Q: The target is a TLDc domain-containing protein from Plasmodium, possibly a single domain of it.

Target sequence: MKNTVVRIKAELENVKRLFCDDEYLWIFNIRDSTSSLTRDNIQFRKTDILEIPNSRGTANFMIKWTEYPKYSTINFVNRKNKKKKKKKKGGFFFFFGGGIELIDFFPSNNFIVEDTKGKLYYDVNLSDQNWCDYNEEHEMCVGIYNLEYEVN

Starting minibinder sequence: NEEVTQIILQLVAQGFTYQQILQMLIRNYKAEMAGASPEDRAEVKEEFKMQIKVLRQIFKELEEEAQQ

Every structure and outcome here is a computed prediction, with no measured affinity behind it.

The first candidate is K30H+K49Y. Binder K30 forms a salt bridge with target E13 and rests against target C141, while binder K49 pairs with target E139. What happens?

A: It scores below the start, which remains the working design. H30 hydrogen-bonds to E13 and Y49 lies against target Y134. Binder F23 is not involved at this stage; its position holds Q23, which gains a hydrogen bond to the backbone of target N130, while binder F48 reaches C141. These gains probably fail to repay the lost salt bridges.

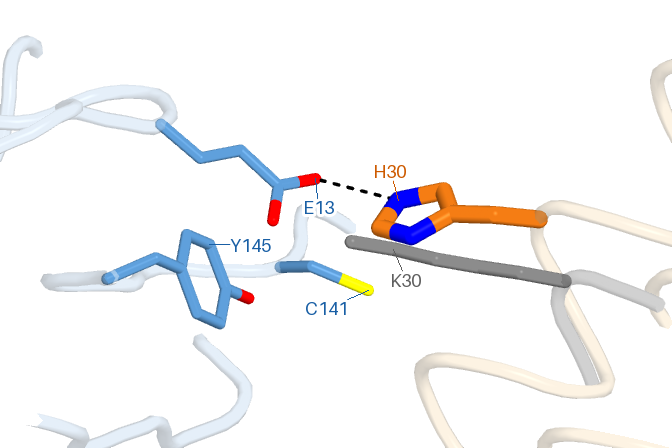
K30H is shown near target E13, C141 and Y145, with the old side chain gray, the new one orange and target residues blue. Each close-up shows one of several predicted models, with close polar atoms joined by dashes; the discussion ignores those that don't recur across predictions.

Q: What about K30W+R56Y? Alongside the same lysine, it replaces R56, on binder helix 3, which bridges to target D133 and E136 and hydrogen-bonds to the Y134 backbone.

A: This is computed to be strongly unfavorable, and no reliable binding arrangement emerges. Bulky, neutral rings presumably suit these acidic partners poorly, though either mutation could be responsible.

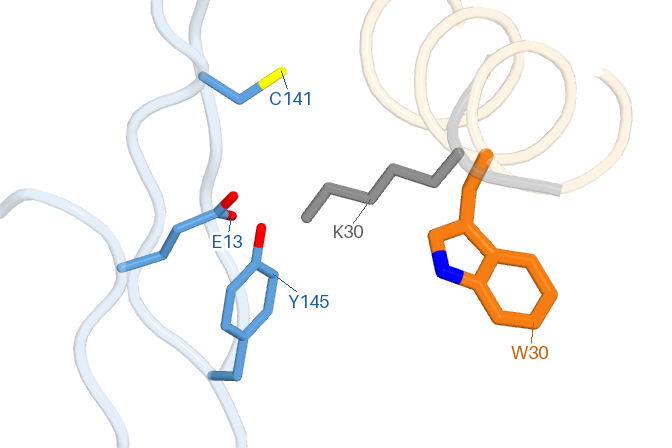
K30W is overlaid on the earlier design's pose, near target E13, C141 and Y145.

Q: Q23, on binder helix 2, leans against target C132. How does Q23Y fare?

A: It scores about level and is not kept. The tyrosine still touches C132 but finds no new partner.

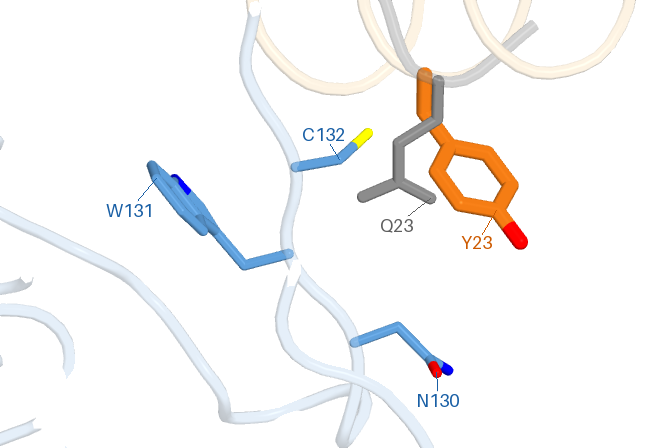
Q23Y is shown with target N130, W131 and C132.

Q: And Q10E+Q23F, which also changes a helix 1 glutamine that makes no lasting contact with the target?

A: The pair is predicted to stabilize the complex and becomes the working design. F23 spreads across target N130, C132 and Y145, while E10 stays unengaged. The ring's broader contact is the likely benefit, although it is not tested alone. Tyrosine differs only by a hydroxyl, which may discourage that placement.

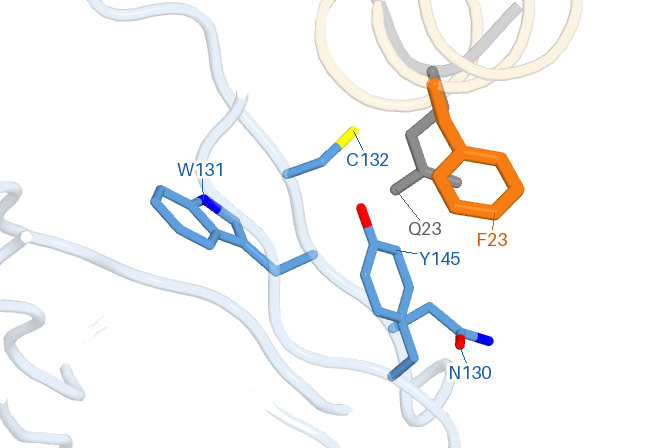
Q23F is shown with target N130, W131, C132 and Y145.

Q: Next is K45E+I52L, on helix 3. K45 lies against target E139 and pairs with its charge; I52 only grazes target Y134 and E136.

A: It scores below the working design. E45 hydrogen-bonds to Y134 and L52 settles against that ring, but E45 puts a negative charge beside E139, and binder R56 loses its backbone hydrogen bond. Repulsion is a plausible cause.

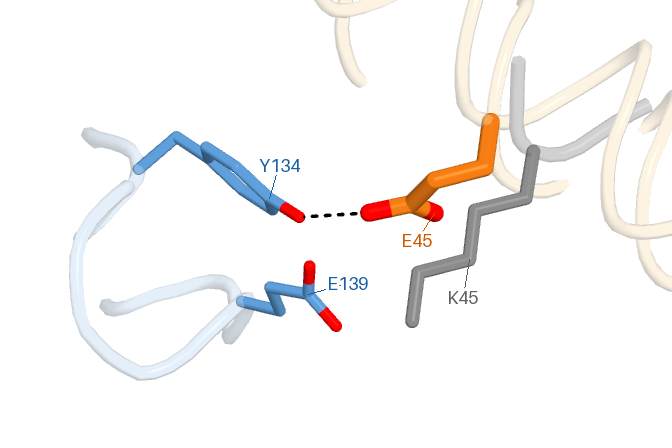
K45E is shown with target Y134 and E139.

Q: Binder K49 also forms a salt bridge with target E139. What does K49R do?

A: The swap is computed to be unfavorable. R49 keeps the bridge, but binder K45 no longer lies snugly against E139. The larger arginine head may crowd its neighbor.

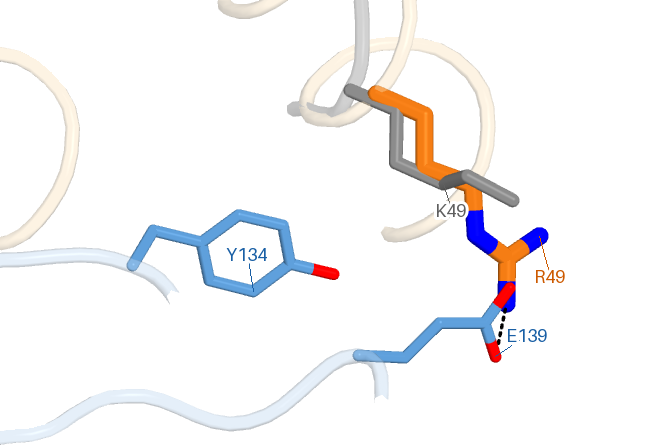
K49R is shown with target Y134 and E139.

Q: How about S37G, at a binder loop position with no regular target partner?

A: The prediction hardly moves, so serine stays. Glycine makes no persistent contact either.

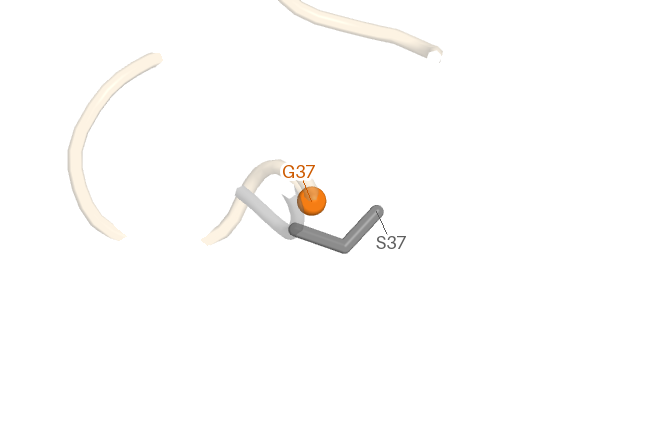
S37G is shown, with no target residue close enough to draw.

Q: F23L+R56L replaces the ring covering target N130, C132 and Y145, and the arginine holding target D133, Y134 and E136. What is the result?

A: It scores far below the working design, with no dependable placement on the target. Leucine offers less surface than phenylalanine and none of arginine's charge or hydrogen bonding, so both losses may matter.

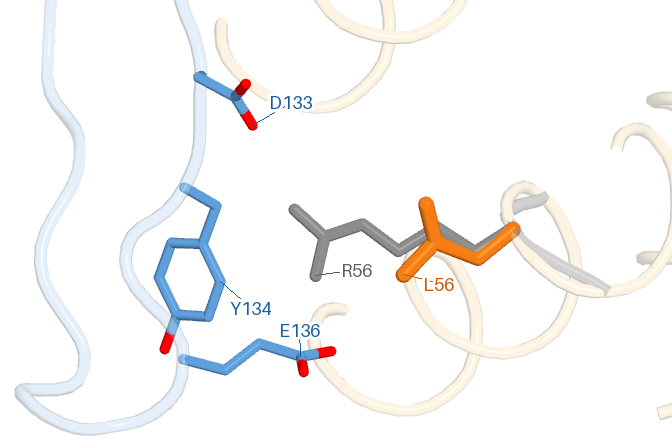
R56L is overlaid on the earlier design's pose, near target D133, Y134 and E136.

Q: L22, on binder helix 2, sits against target D133. What follows from L22M?

A: This mutation is computed to be favorable and joins the working design. M22 keeps that contact, and binder Y18 gains a hydrogen bond to D133, although binder R56 fits less closely against target E136. Flexible, unbranched methionine may leave room for the tyrosine to approach.

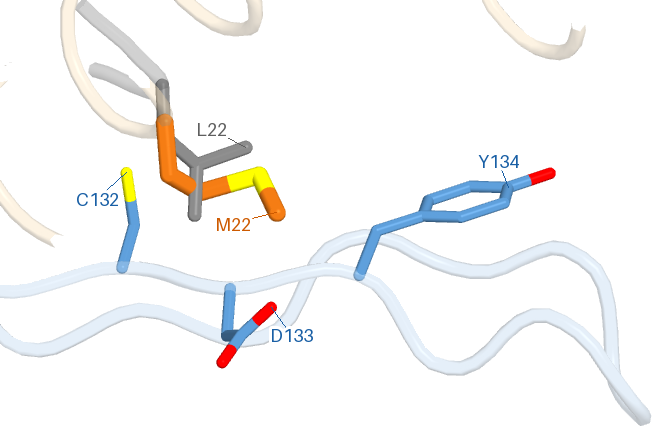
L22M is shown with target C132, D133 and Y134.

Q: Consider K53L+R56K. Binder K53 just brushes target E136, while R56 bridges to D133 and E136 and bonds to the Y134 backbone.

A: The outcome is essentially unchanged, and neither is adopted. L53 remains peripheral. K56 preserves arginine's polar interactions and, along with binder I52, rests against E136, though it nears the like-charged target K119. Since the tyrosine and leucine candidates fare so poorly, positive charge seems to be what position 56 needs.

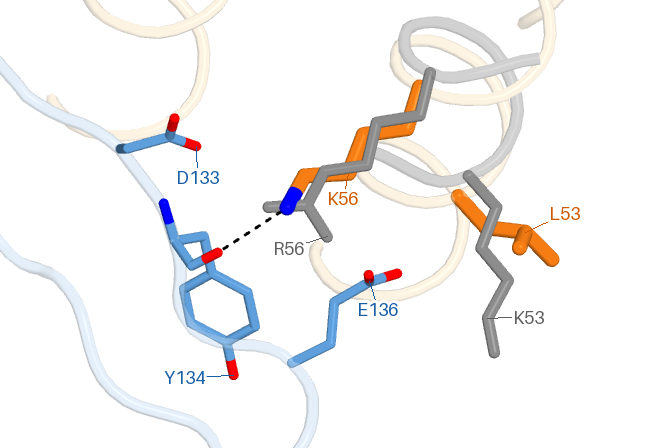
R56K and K53L are shown with target D133, Y134 and E136.

Q: What of R41K, where the helix 3 arginine has no consistent contact with the target?

A: It is computed to be neutral and is left out. The lysine likewise stays clear of the interface.

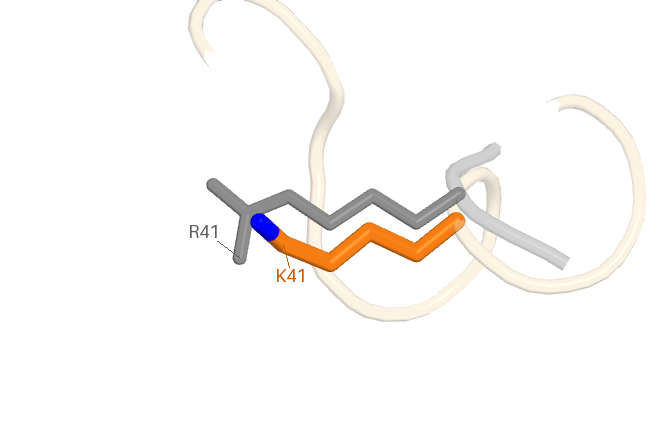
R41K is shown, with no target residue close enough to draw.

Q: Now K45R+I52K. Binder K45 pairs with target E139, and I52 at this point rests on target Y134.

A: These are predicted to destabilize the complex severely. K52 still touches Y134 and bridges to target E136, and binder Q20 bonds to target D128. However, R45 disengages, and binder Y18, Y29 and K49 lose their links to target D133, C141 and E139, respectively. Such scattered losses suggest the binder shifts, outweighing the new bridge.

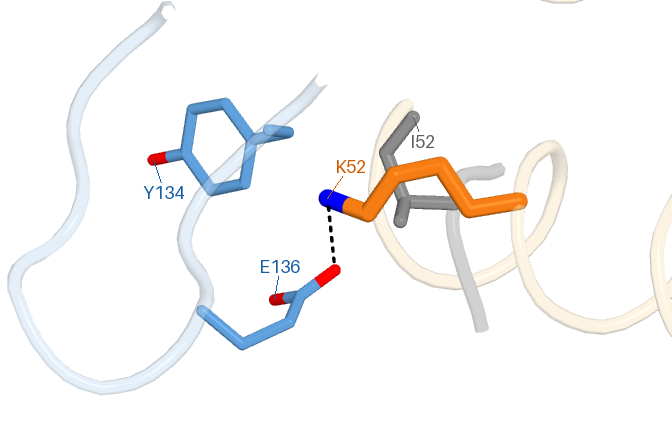
I52K is shown with target Y134 and E136.

Q: In M22K+Y29W, the outgoing helix 2 residues touch target D133 and C141, respectively. How does it compare?

A: It falls far below the working design, and the complex cannot be modelled with confidence. Lysine might seem a natural partner for D133, but burying its charge could be costly, or tryptophan could be too large beside C141. This candidate cannot separate the possibilities.

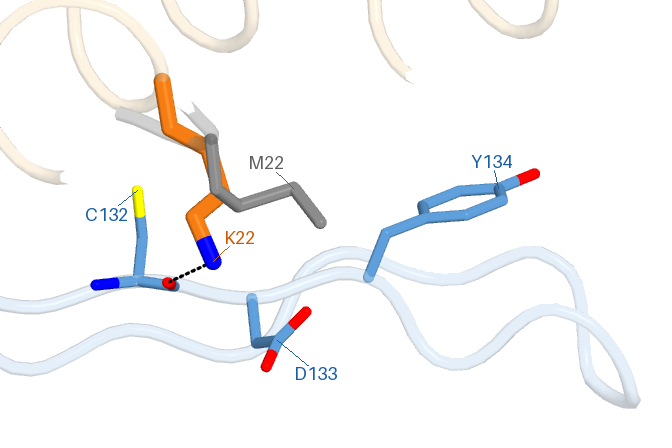
M22K is shown with target C132, D133 and Y134.

Q: What about R27M+K45F? R27, on helix 2, has no stable target partner, while K45 has its salt bridge and close contact with target E139.

A: The candidate scores above the working design and replaces it. M27 reaches target Y145, and F45 lies against E139 without a salt bridge. Added nonpolar contact probably helps, and binder K49 is still there to pair with E139. Neither mutation can be credited alone.

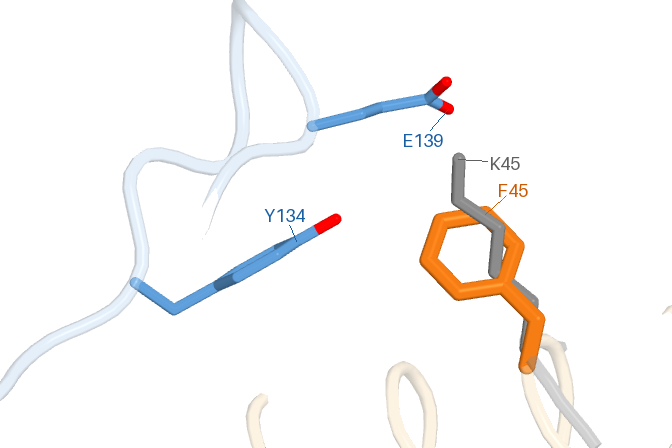
K45F is shown with target Y134 and E139.

Q: Binder Y18 touches target D133 and hydrogen-bonds to it. What does Y18K bring?

A: There is little computed difference, so tyrosine stays. K18 does not engage the target, while binder K30 and R56 draw against target C141 and E136, perhaps compensating. The Y18 bond looks dispensable, so it may not explain the gain from L22M.

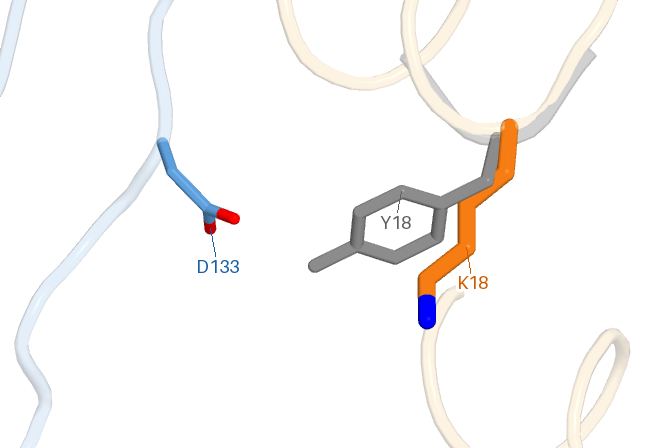
Y18K is shown with target D133.

Q: And I7T+K53R? I7, on helix 1, holds no contact with the target, and K53 only skims target E136.

A: It scores on a par with the working design and is not carried forward. T7 remains uninvolved, R53 bridges to E136, and binder K30 touches target C141. Because binder R56 already pairs with E136, another positive charge may add little.

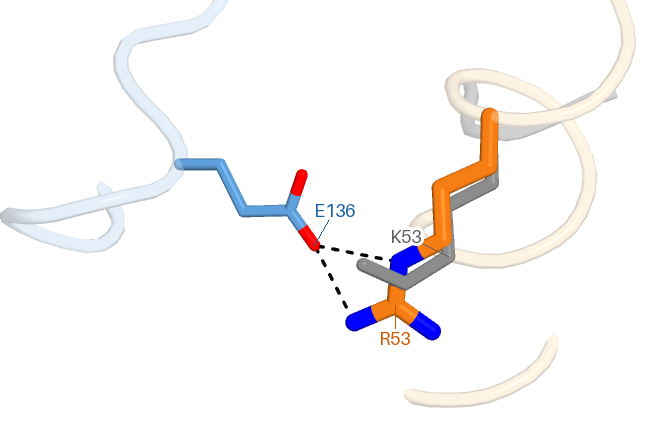
K53R is shown with target E136.

Q: F45M+F48L changes the binder ring against target E139 and the one spanning target Y134 and C141. What happens?

A: The result is computed to be about even, and both phenylalanines stay. M45 loses E139 and L48 keeps only Y134, but binder K49 settles against Y134 and E139, possibly making up the difference.

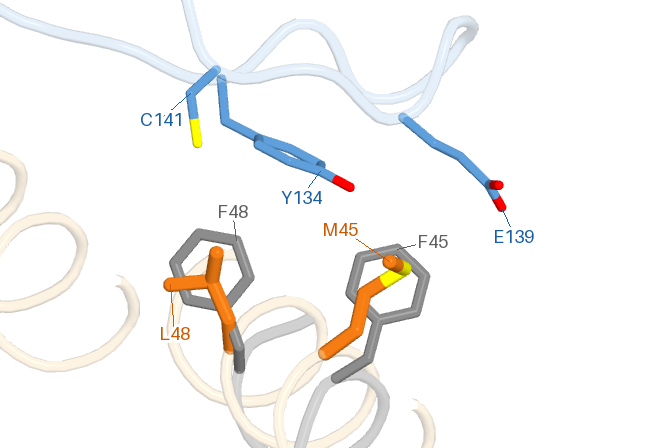
F48L and F45M are shown with target Y134, E139 and C141.

Q: Which design is best overall?

A: It is the working design carrying Q10E+L22M+Q23F+R27M+K45F, which scores far above the start and has a confidently predicted interface.

Final sequence: NEEVTQIILELVAQGFTYQQIMFMLIMNYKAEMAGASPEDRAEVFEEFKMQIKVLRQIFKELEEEAQQ

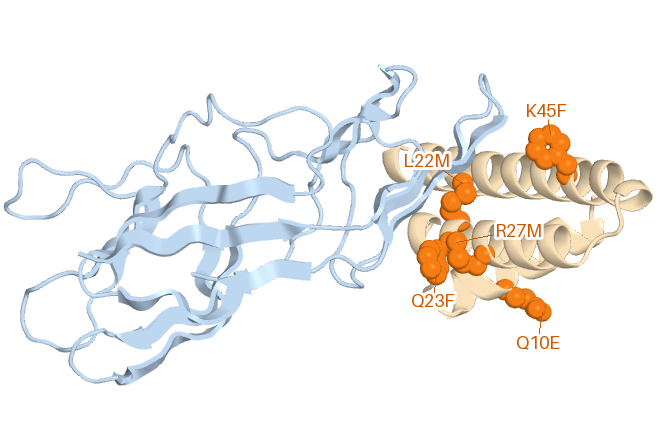
The final complex is shown with the target pale blue, the binder pale orange and side chains that differ from the start as orange spheres.

Q: What does this target want from a binder?

A: The predictions favor largely nonpolar side chains on helices 2 and 3, covering the target's strands around C132, Y134, C141 and Y145. On the binder, that means phenylalanine at 23, methionine at 22 and probably 27, and I26, Y29, F48 and I52 filling out the surface. Binder Q19 adds contact with target W131 and hydrogen bonds to the backbone of target D123 and N125. Positions 45 and 48 accept phenylalanines or, together, methionine and leucine.

They also favor selected positive charges: binder K30 for target E13, lysine rather than arginine at 49 for target E139, and arginine or lysine at 56 for target D133 and E136. Binder positions 7, 18, 37, 41 and 53 tolerate the changes tried.

The predictions argue against removing the charge at 30, 49 or 56, placing an acid beside target E139, or putting lysine at nonpolar positions 22 and 52 merely because an acid is nearby. These cautions come from paired mutations, so each is an inference.